Client: The target is glutaredoxin from Thermobacillus: MKLYTKTVCPRCLWIKSEVRRSGREVEIVDIDKEESARERLITAGVRTVPALEADGRFWTDPEAMLAKLGGGHG

The starting design is a 75-residue minibinder: QSFFSRVAERIRELIKEQAKKDPDVKDNPETVNLVIGMARIKIENGVGGGDNASDAVVERTAQMILDDYVAVLKQ

Predicted structure:
Amino acid sequence: MKLYTKTVCPRCLWIKSEVRRSGREVEIVDIDKEESARERLITAGVRTVPALEADGRFWTDPEAMLAKLGGGHG
Amino acid sequence: QSFFSRVAERIRELIKEQAKKDPDVKDNPETVNLVIGMARIKIENGVGGGDNASDAVVERTAQMILDDYVAVLKQ
């Protein structure tokens, strides 16, 4: 799973803290620092951060992202 | 004064103190706004107490939120 973030983003900070508490292995990228990550979101039509990529899909709804982090923990 | 407002005021103080001992934590408006922004979201999602919560609950909540920020910062 990969979490797409921006540098100045309180909602991104919140999701990062939830990732840490979940214990899930999630790659975290900052689209303000990694141009290829920004391009990936643009190509996928994803217009907001935080965005979670899993299994070739993107999740931008906070409840859906949290469910993906908790629901796969097994 | 709302529970969130009390926690936010305490977070400002805790950031100032944390910055004295941790060079990775900056006492500047950007950091303050990030941590307080996260605090609002966590409190909206049920973290902490209500408007009648004790000062001890406010302190514990503010410290926990700052600790989460520091942990994320050092990942």
């Amino acid at each position: 799973m990969k979490l797409y973030t921006k540098t100045v983003c309180p909602r991104c900070l919140w999701i990062k803290s939830e990732v840490r508490r979940s214990g899930r292995e999630v790659e975290i990228v900052d689209i303000d620092k990694e141009e290829s990550a920004r391009e990936r979101l643009i190509t996928a039509g994803v217009r907001t951060v935080p965005a979670l990529e899993a299994d070739g899909r993107f999740w931008t709804d906070p409840e859906a992202m949290l469910a993906k982090l908790g629901g796969g923990h097994g | 004064q709302s529970f969130f407002s009390r926690v936010a005021e305490r977070i400002r103080e805790l950031i100032k103190e944390q910055a004295k001992k941790d060079p990775d934590v900056k006492d500047n408006p950007e950091t303050v706004n990030l941590v307080i922004g996260m605090a609002r979201i966590k409190i909206e999602n049920g973290v902490g107490g209500g408007d009648n919560a004790s000062d001890a609950v406010v302190e514990r909540t503010a410290q926990m939120i700052l600790d989460d920020y520091v942990a994320v910062l050092k990942q």

Where do they meet?

Consultant: Mainly on a target helix bearing P10, R11, L13, W14, K16, S17, R20 and R21, with V8 and C9 in the preceding loop. The binder presents E30, L34, M38, I41 and K42 from helix 2, and D68, Y69, A71 and V72 from helix 3. All structures and binding effects here are computed, and none is tested experimentally.

Client: Call the best design so far the template. With binder change M38→W, is binding tightened or loosened?

Consultant: Greatly loosened, by the look of the prediction. M38 lies against the target's L13 and W14, whereas the mutant has no dependable bound structure. Tryptophan's rigid double ring may be too large for this spot.

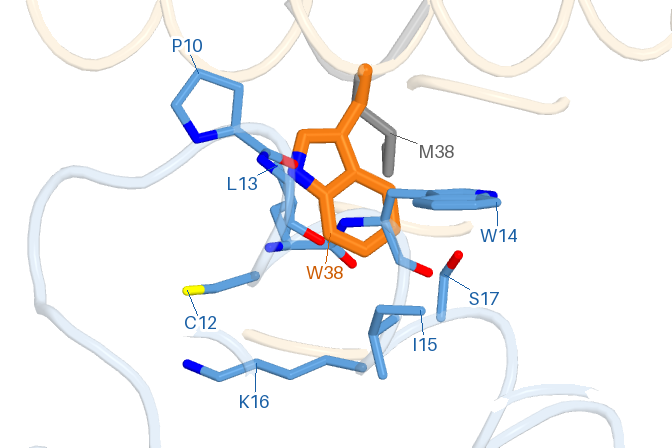
M38→W overlaid on the earlier pose near target L13 and W14, with the old side chain gray, the new orange and target residues blue. The close-ups each come from a single predicted structure, whose polar contacts are dashed; the discussion ignores those that don't recur across predictions.

Client: Does binding get worse or better with G37→N, M38→T and A71→S?

Consultant: Much worse, the model suggests, with no reliable placement. In the template, G37 grazes the target's P10 and A71 meets its R20. Short, polar threonine probably covers target L13 and W14 less well than methionine, but any of these changes could contribute.

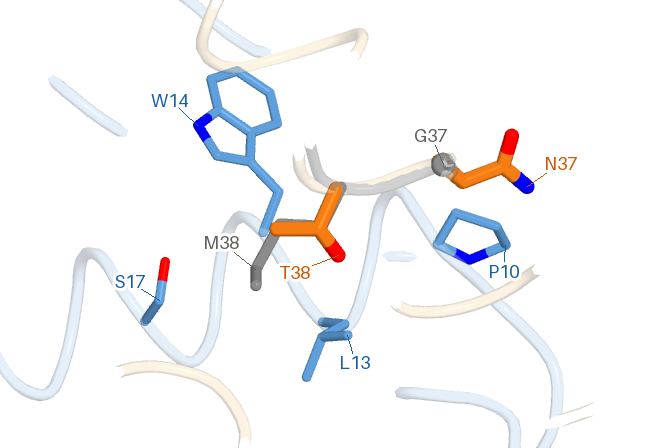
M38→T and G37→N overlaid on the earlier pose, with target P10, L13, W14 and S17.

Client: Is binding preserved in the D68→S mutant?

Consultant: No, it's predicted to be reduced. D68, on helix 3, forms a salt bridge with the target's R21. Neutral serine keeps no lasting contact, so the lost charge pairing is the likely cost.

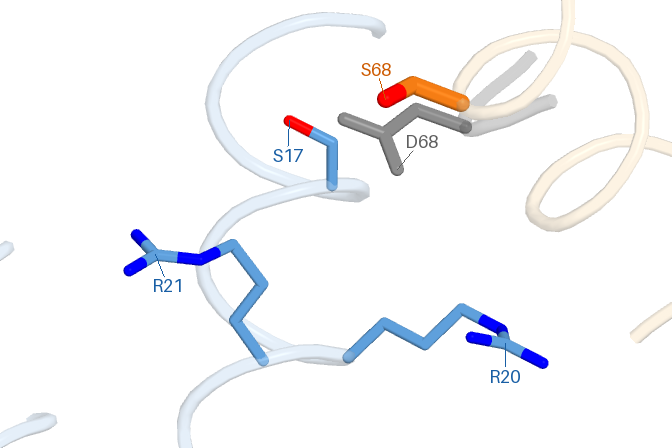
D68→S beside target S17, R20 and R21.

Client: Would I15→V, N52→D and A71→E leave it binding any differently from the template?

Consultant: Yes, far more weakly in the prediction, which settles on no clear complex. Binder I15, in helix 1, and N52, in a loop, have no regular target contact. Glutamate at 71 might seem a natural partner for target R20, but the combination shows no benefit, and the cause is unresolved.

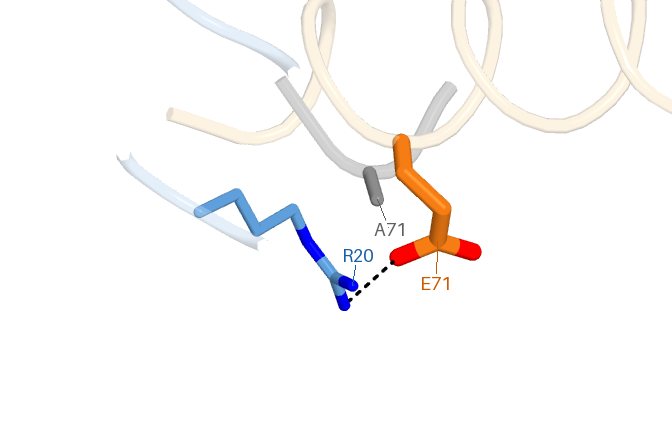
A71→E beside target R20.

Client: With I41→R, Y69→F and A71→D, is binding tightened or loosened?

Consultant: Sharply loosened, it appears, as the modelled docking becomes uncertain. I41 rests against the target's R11 and W14, so arginine there could both spoil a nonpolar contact and repel R11. The mutant also removes the hydroxyl from Y69, beside target L13, and puts a charge by target R20, so the blame can't be assigned.

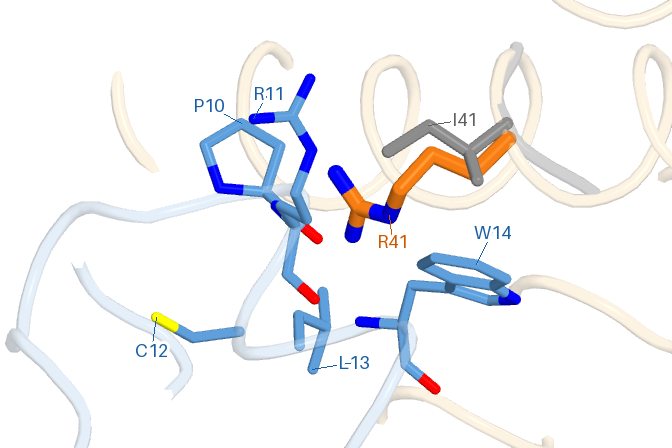
I41→R overlaid on the earlier pose near target P10, R11 and W14.

Client: Does binding get worse or better with D68→Q?

Consultant: Much worse, most likely, since no trustworthy complex is predicted. Like serine, glutamine lacks the charge to pair with target R21, though that doesn't explain why it fares worse than serine.

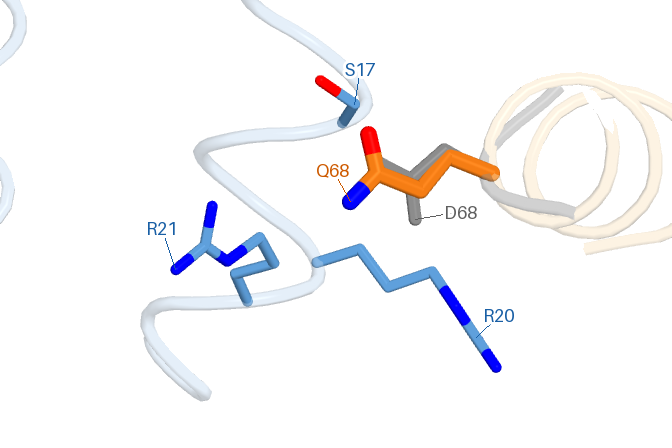
D68→Q beside target S17, R20 and R21.

Client: Is binding preserved with I41→F and D68→F?

Consultant: No, it's predicted to fall steeply, with no convincing bound arrangement. Position 68 again gives up the charge that pairs with target R21. A ring at 41 might also crowd target R11 and W14, but that effect isn't isolated.

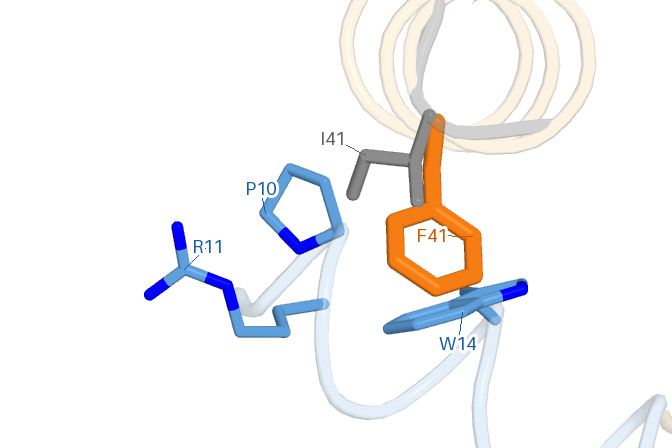
I41→F overlaid on the earlier pose, with target P10, R11 and W14.

Client: Would M38→F leave it binding any differently?

Consultant: Yes, more strongly, by prediction, so this becomes the template. Phenylalanine keeps methionine's contacts with target L13 and W14 and also reaches S17. Binder L34 gains target L13 while leaving V8, and binder I41 gains P10, although K42 loses its hydrogen bond to target S17 and salt bridge to E18. A single ring seems to fill space that tryptophan overfills.

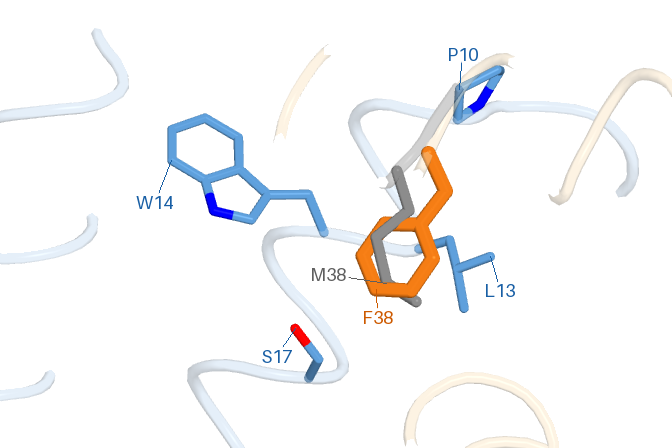
M38→F among target P10, L13, W14 and S17.

Client: With L34→A and V72→K, is binding tightened or loosened?

Consultant: Greatly loosened, by the look of the model, which cannot place the binder with assurance. L34 covers the target's C9, P10 and L13, while V72 sits against its L13, K16 and S17. Alanine removes nonpolar surface and lysine brings a positive charge toward K16; either could hurt.

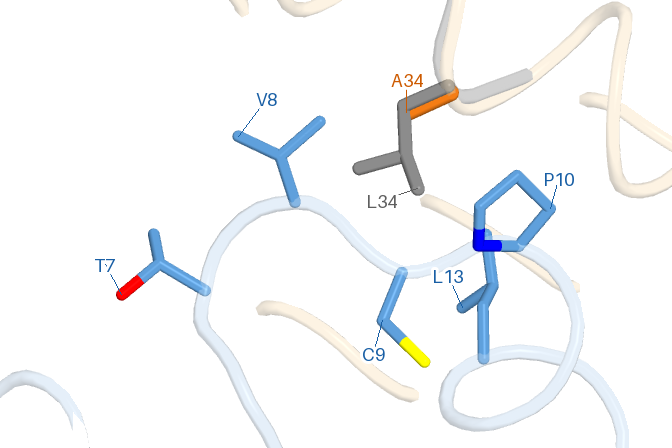
L34→A overlaid on the earlier pose near target V8, C9, P10 and L13.

Client: Does binding get worse or better with A8→S, A71→V and L73→M?

Consultant: Better, the prediction says, and all three enter the template. Valine keeps alanine's contact with target R20, perhaps covering more of its hydrocarbon stem. M73 brushes target L13 and K16, where leucine had no regular contact, and position 8 in helix 1 stays off the interface. Binder V72 and Q75 gain backbone hydrogen bonds to target K16, and L34 regains target V8. No single change can take the credit.

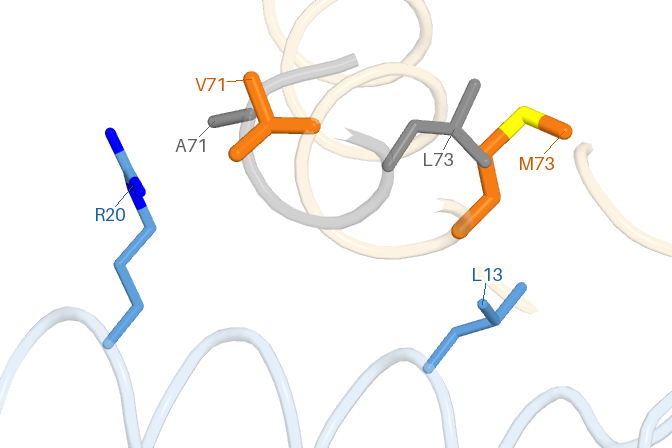
A71→V and L73→M with target L13 and R20.

Client: Is binding preserved with K42→M, V72→I and M73→T?

Consultant: No, a large reduction is predicted. Methionine removes a positive charge near target R21 but only skims W14 and S17. I72 keeps valine's neighbours without the backbone hydrogen bond to target K16, and T73 only grazes target L13. Binder Q75 loses target K16 and I28, and E30 loses target V8, suggesting that both edges of the interface loosen.

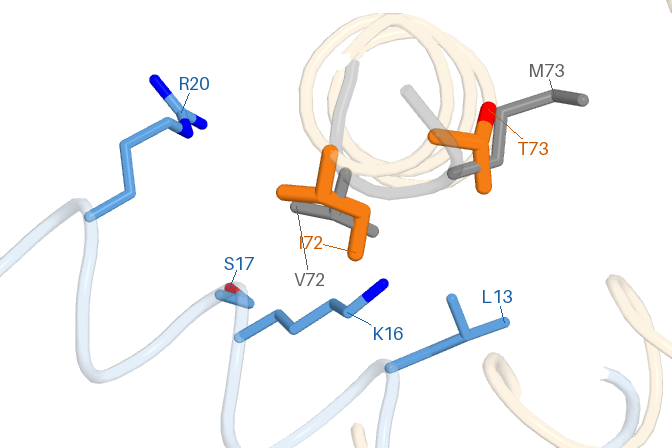
V72→I and M73→T with target L13, K16, S17 and R20.

Client: Would Y69→R leave it binding any differently?

Consultant: Yes, far more weakly, we expect, and the modelled complex becomes unreliable. Y69, on helix 3, leans on the target's L13. Arginine is probably a poor partner for that leucine, especially on a helix already rich in positive charge.

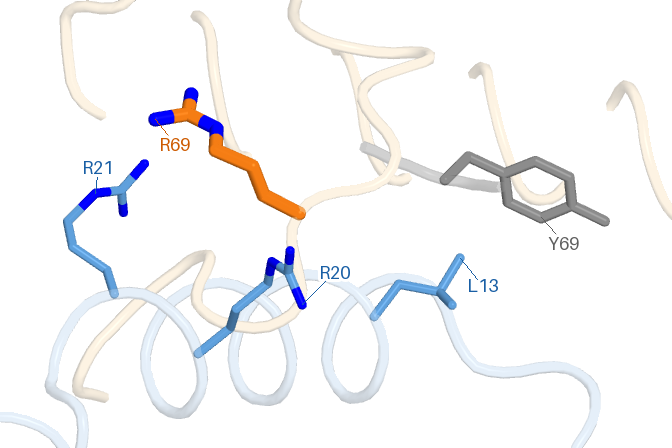
Y69→R overlaid on the earlier pose, with target L13, R20 and R21.

Client: With G37→F, F38→M and N45→Q, is binding tightened or loosened?

Consultant: Heavily loosened, judging by a prediction with no firm docking. Returning to methionine undoes a favorable change against target L13, W14 and S17. A ring at 37 may also crowd target P10, and glutamine may disturb N45's contact with target W14.

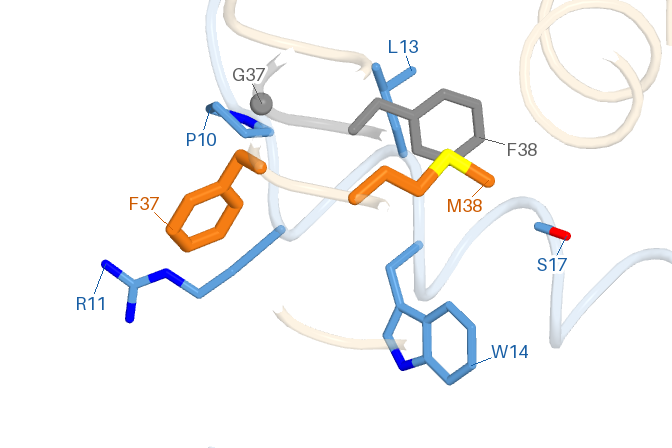
F38→M and G37→F near target P10, L13, W14 and S17.

Client: Does binding get worse or better with Y69→W and V72→I?

Consultant: Much worse, on the computed evidence. W69 still meets target L13, and I72 still meets L13, K16 and S17. Yet the backbone hydrogen bonds to target K16 vanish, along with binder Q75's contact with target I28 and E30's with V8. The earlier I72 mutant shows the same losses, so extra bulk at 72 is a suspect, though it never appears alone.

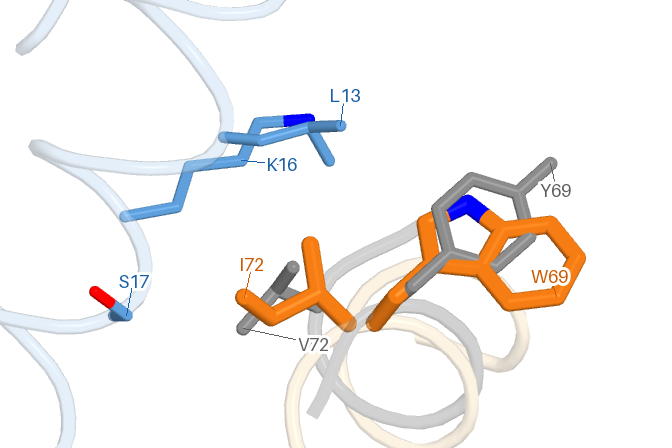
V72→I and Y69→W with target L13, K16 and S17.

Client: Is binding preserved with I11→L and I41→L?

Consultant: Preserved and improved, in the model, and both join the template. L41 meets the same target residues as isoleucine: P10, R11 and W14. Binder position 11, in helix 1, stays clear of the target. The contacts don't explain the gain; leucine's shape or its greater preference for helices might help at either position.

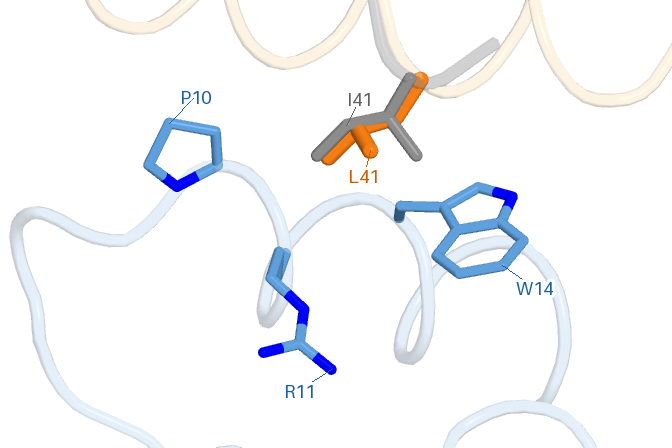
I41→L against target P10, R11 and W14.

Client: Would G37→L leave it binding any differently?

Consultant: No, essentially no differently by prediction, so the template keeps glycine. Leucine makes fuller contact with target P10, and binder D68 gains a salt bridge to target R20, but L34 loses target V8 and C9. The gains and losses seem to cancel.

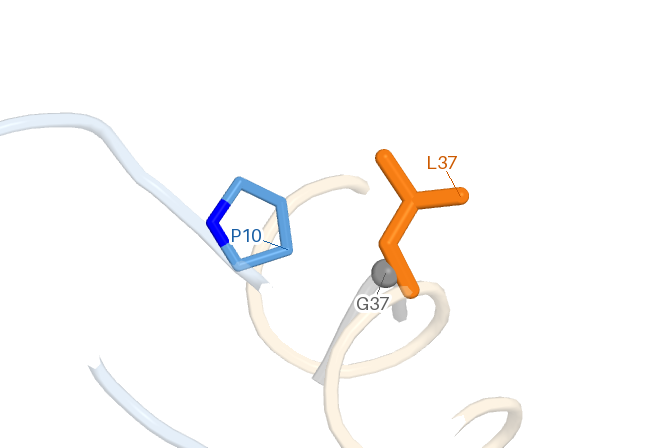
G37→L beside target P10.

Client: With L41→E and K42→Y, is binding tightened or loosened?

Consultant: Greatly loosened, by the look of it, with no credible complex predicted. Glutamate puts a charge against target P10 and W14, which nearby R11 may not offset. Tyrosine replaces a lysine that, in this template, hydrogen-bonds to target S17. Their separate effects are unknown.

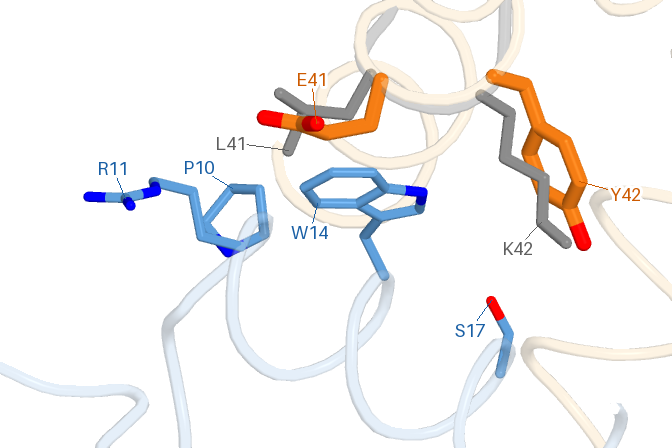
K42→Y and L41→E overlaid on the earlier pose, with target P10, R11, W14 and S17.

Client: Which design is best overall?

Consultant: The template carrying A8→S, I11→L, M38→F, I41→L, A71→V and L73→M: QSFFSRVSERLRELIKEQAKKDPDVKDNPETVNLVIGFARLKIENGVGGGDNASDAVVERTAQMILDDYVVVMKQ

It is predicted to bind far better than the start, with a confidently modelled interface.

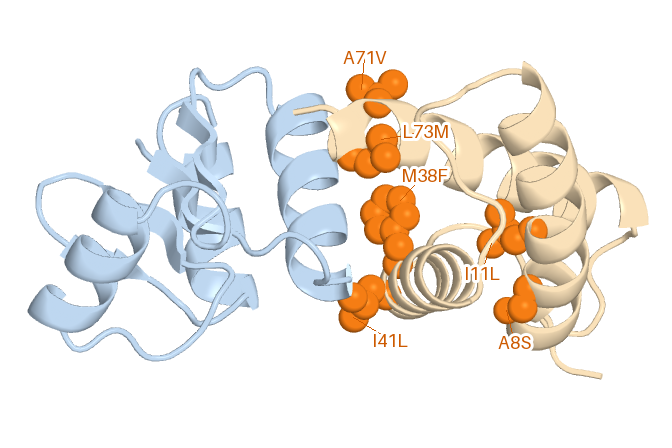
The final complex, with the target pale blue, the binder pale orange and side chains that differ from the start as orange spheres.

Client: So what does this target want from a binder?

Consultant: The predictions favor well-fitted nonpolar cover for its P10, L13 and W14, supplied by the binder's L34, F38, L41, Y69 and V72. The clearest single gain is phenylalanine at 38. Around that core, they favor V71 against target R20, backbone hydrogen bonds from V72 and Q75 to target K16, and binder E30, K42 and N45 against target V8, S17 and W14 respectively. Aspartate at 68 is worth keeping, since both single replacements fare worse, although its salt bridge isn't a steady feature of the final model.

They disfavor tryptophan at 38 and arginine at 69, while leucine at 37 brings no net gain. Shrinking 34, placing a charge or ring at 41, making 71 acidic, and enlarging or charging 72 also look unfavorable, but that evidence comes only from combined changes.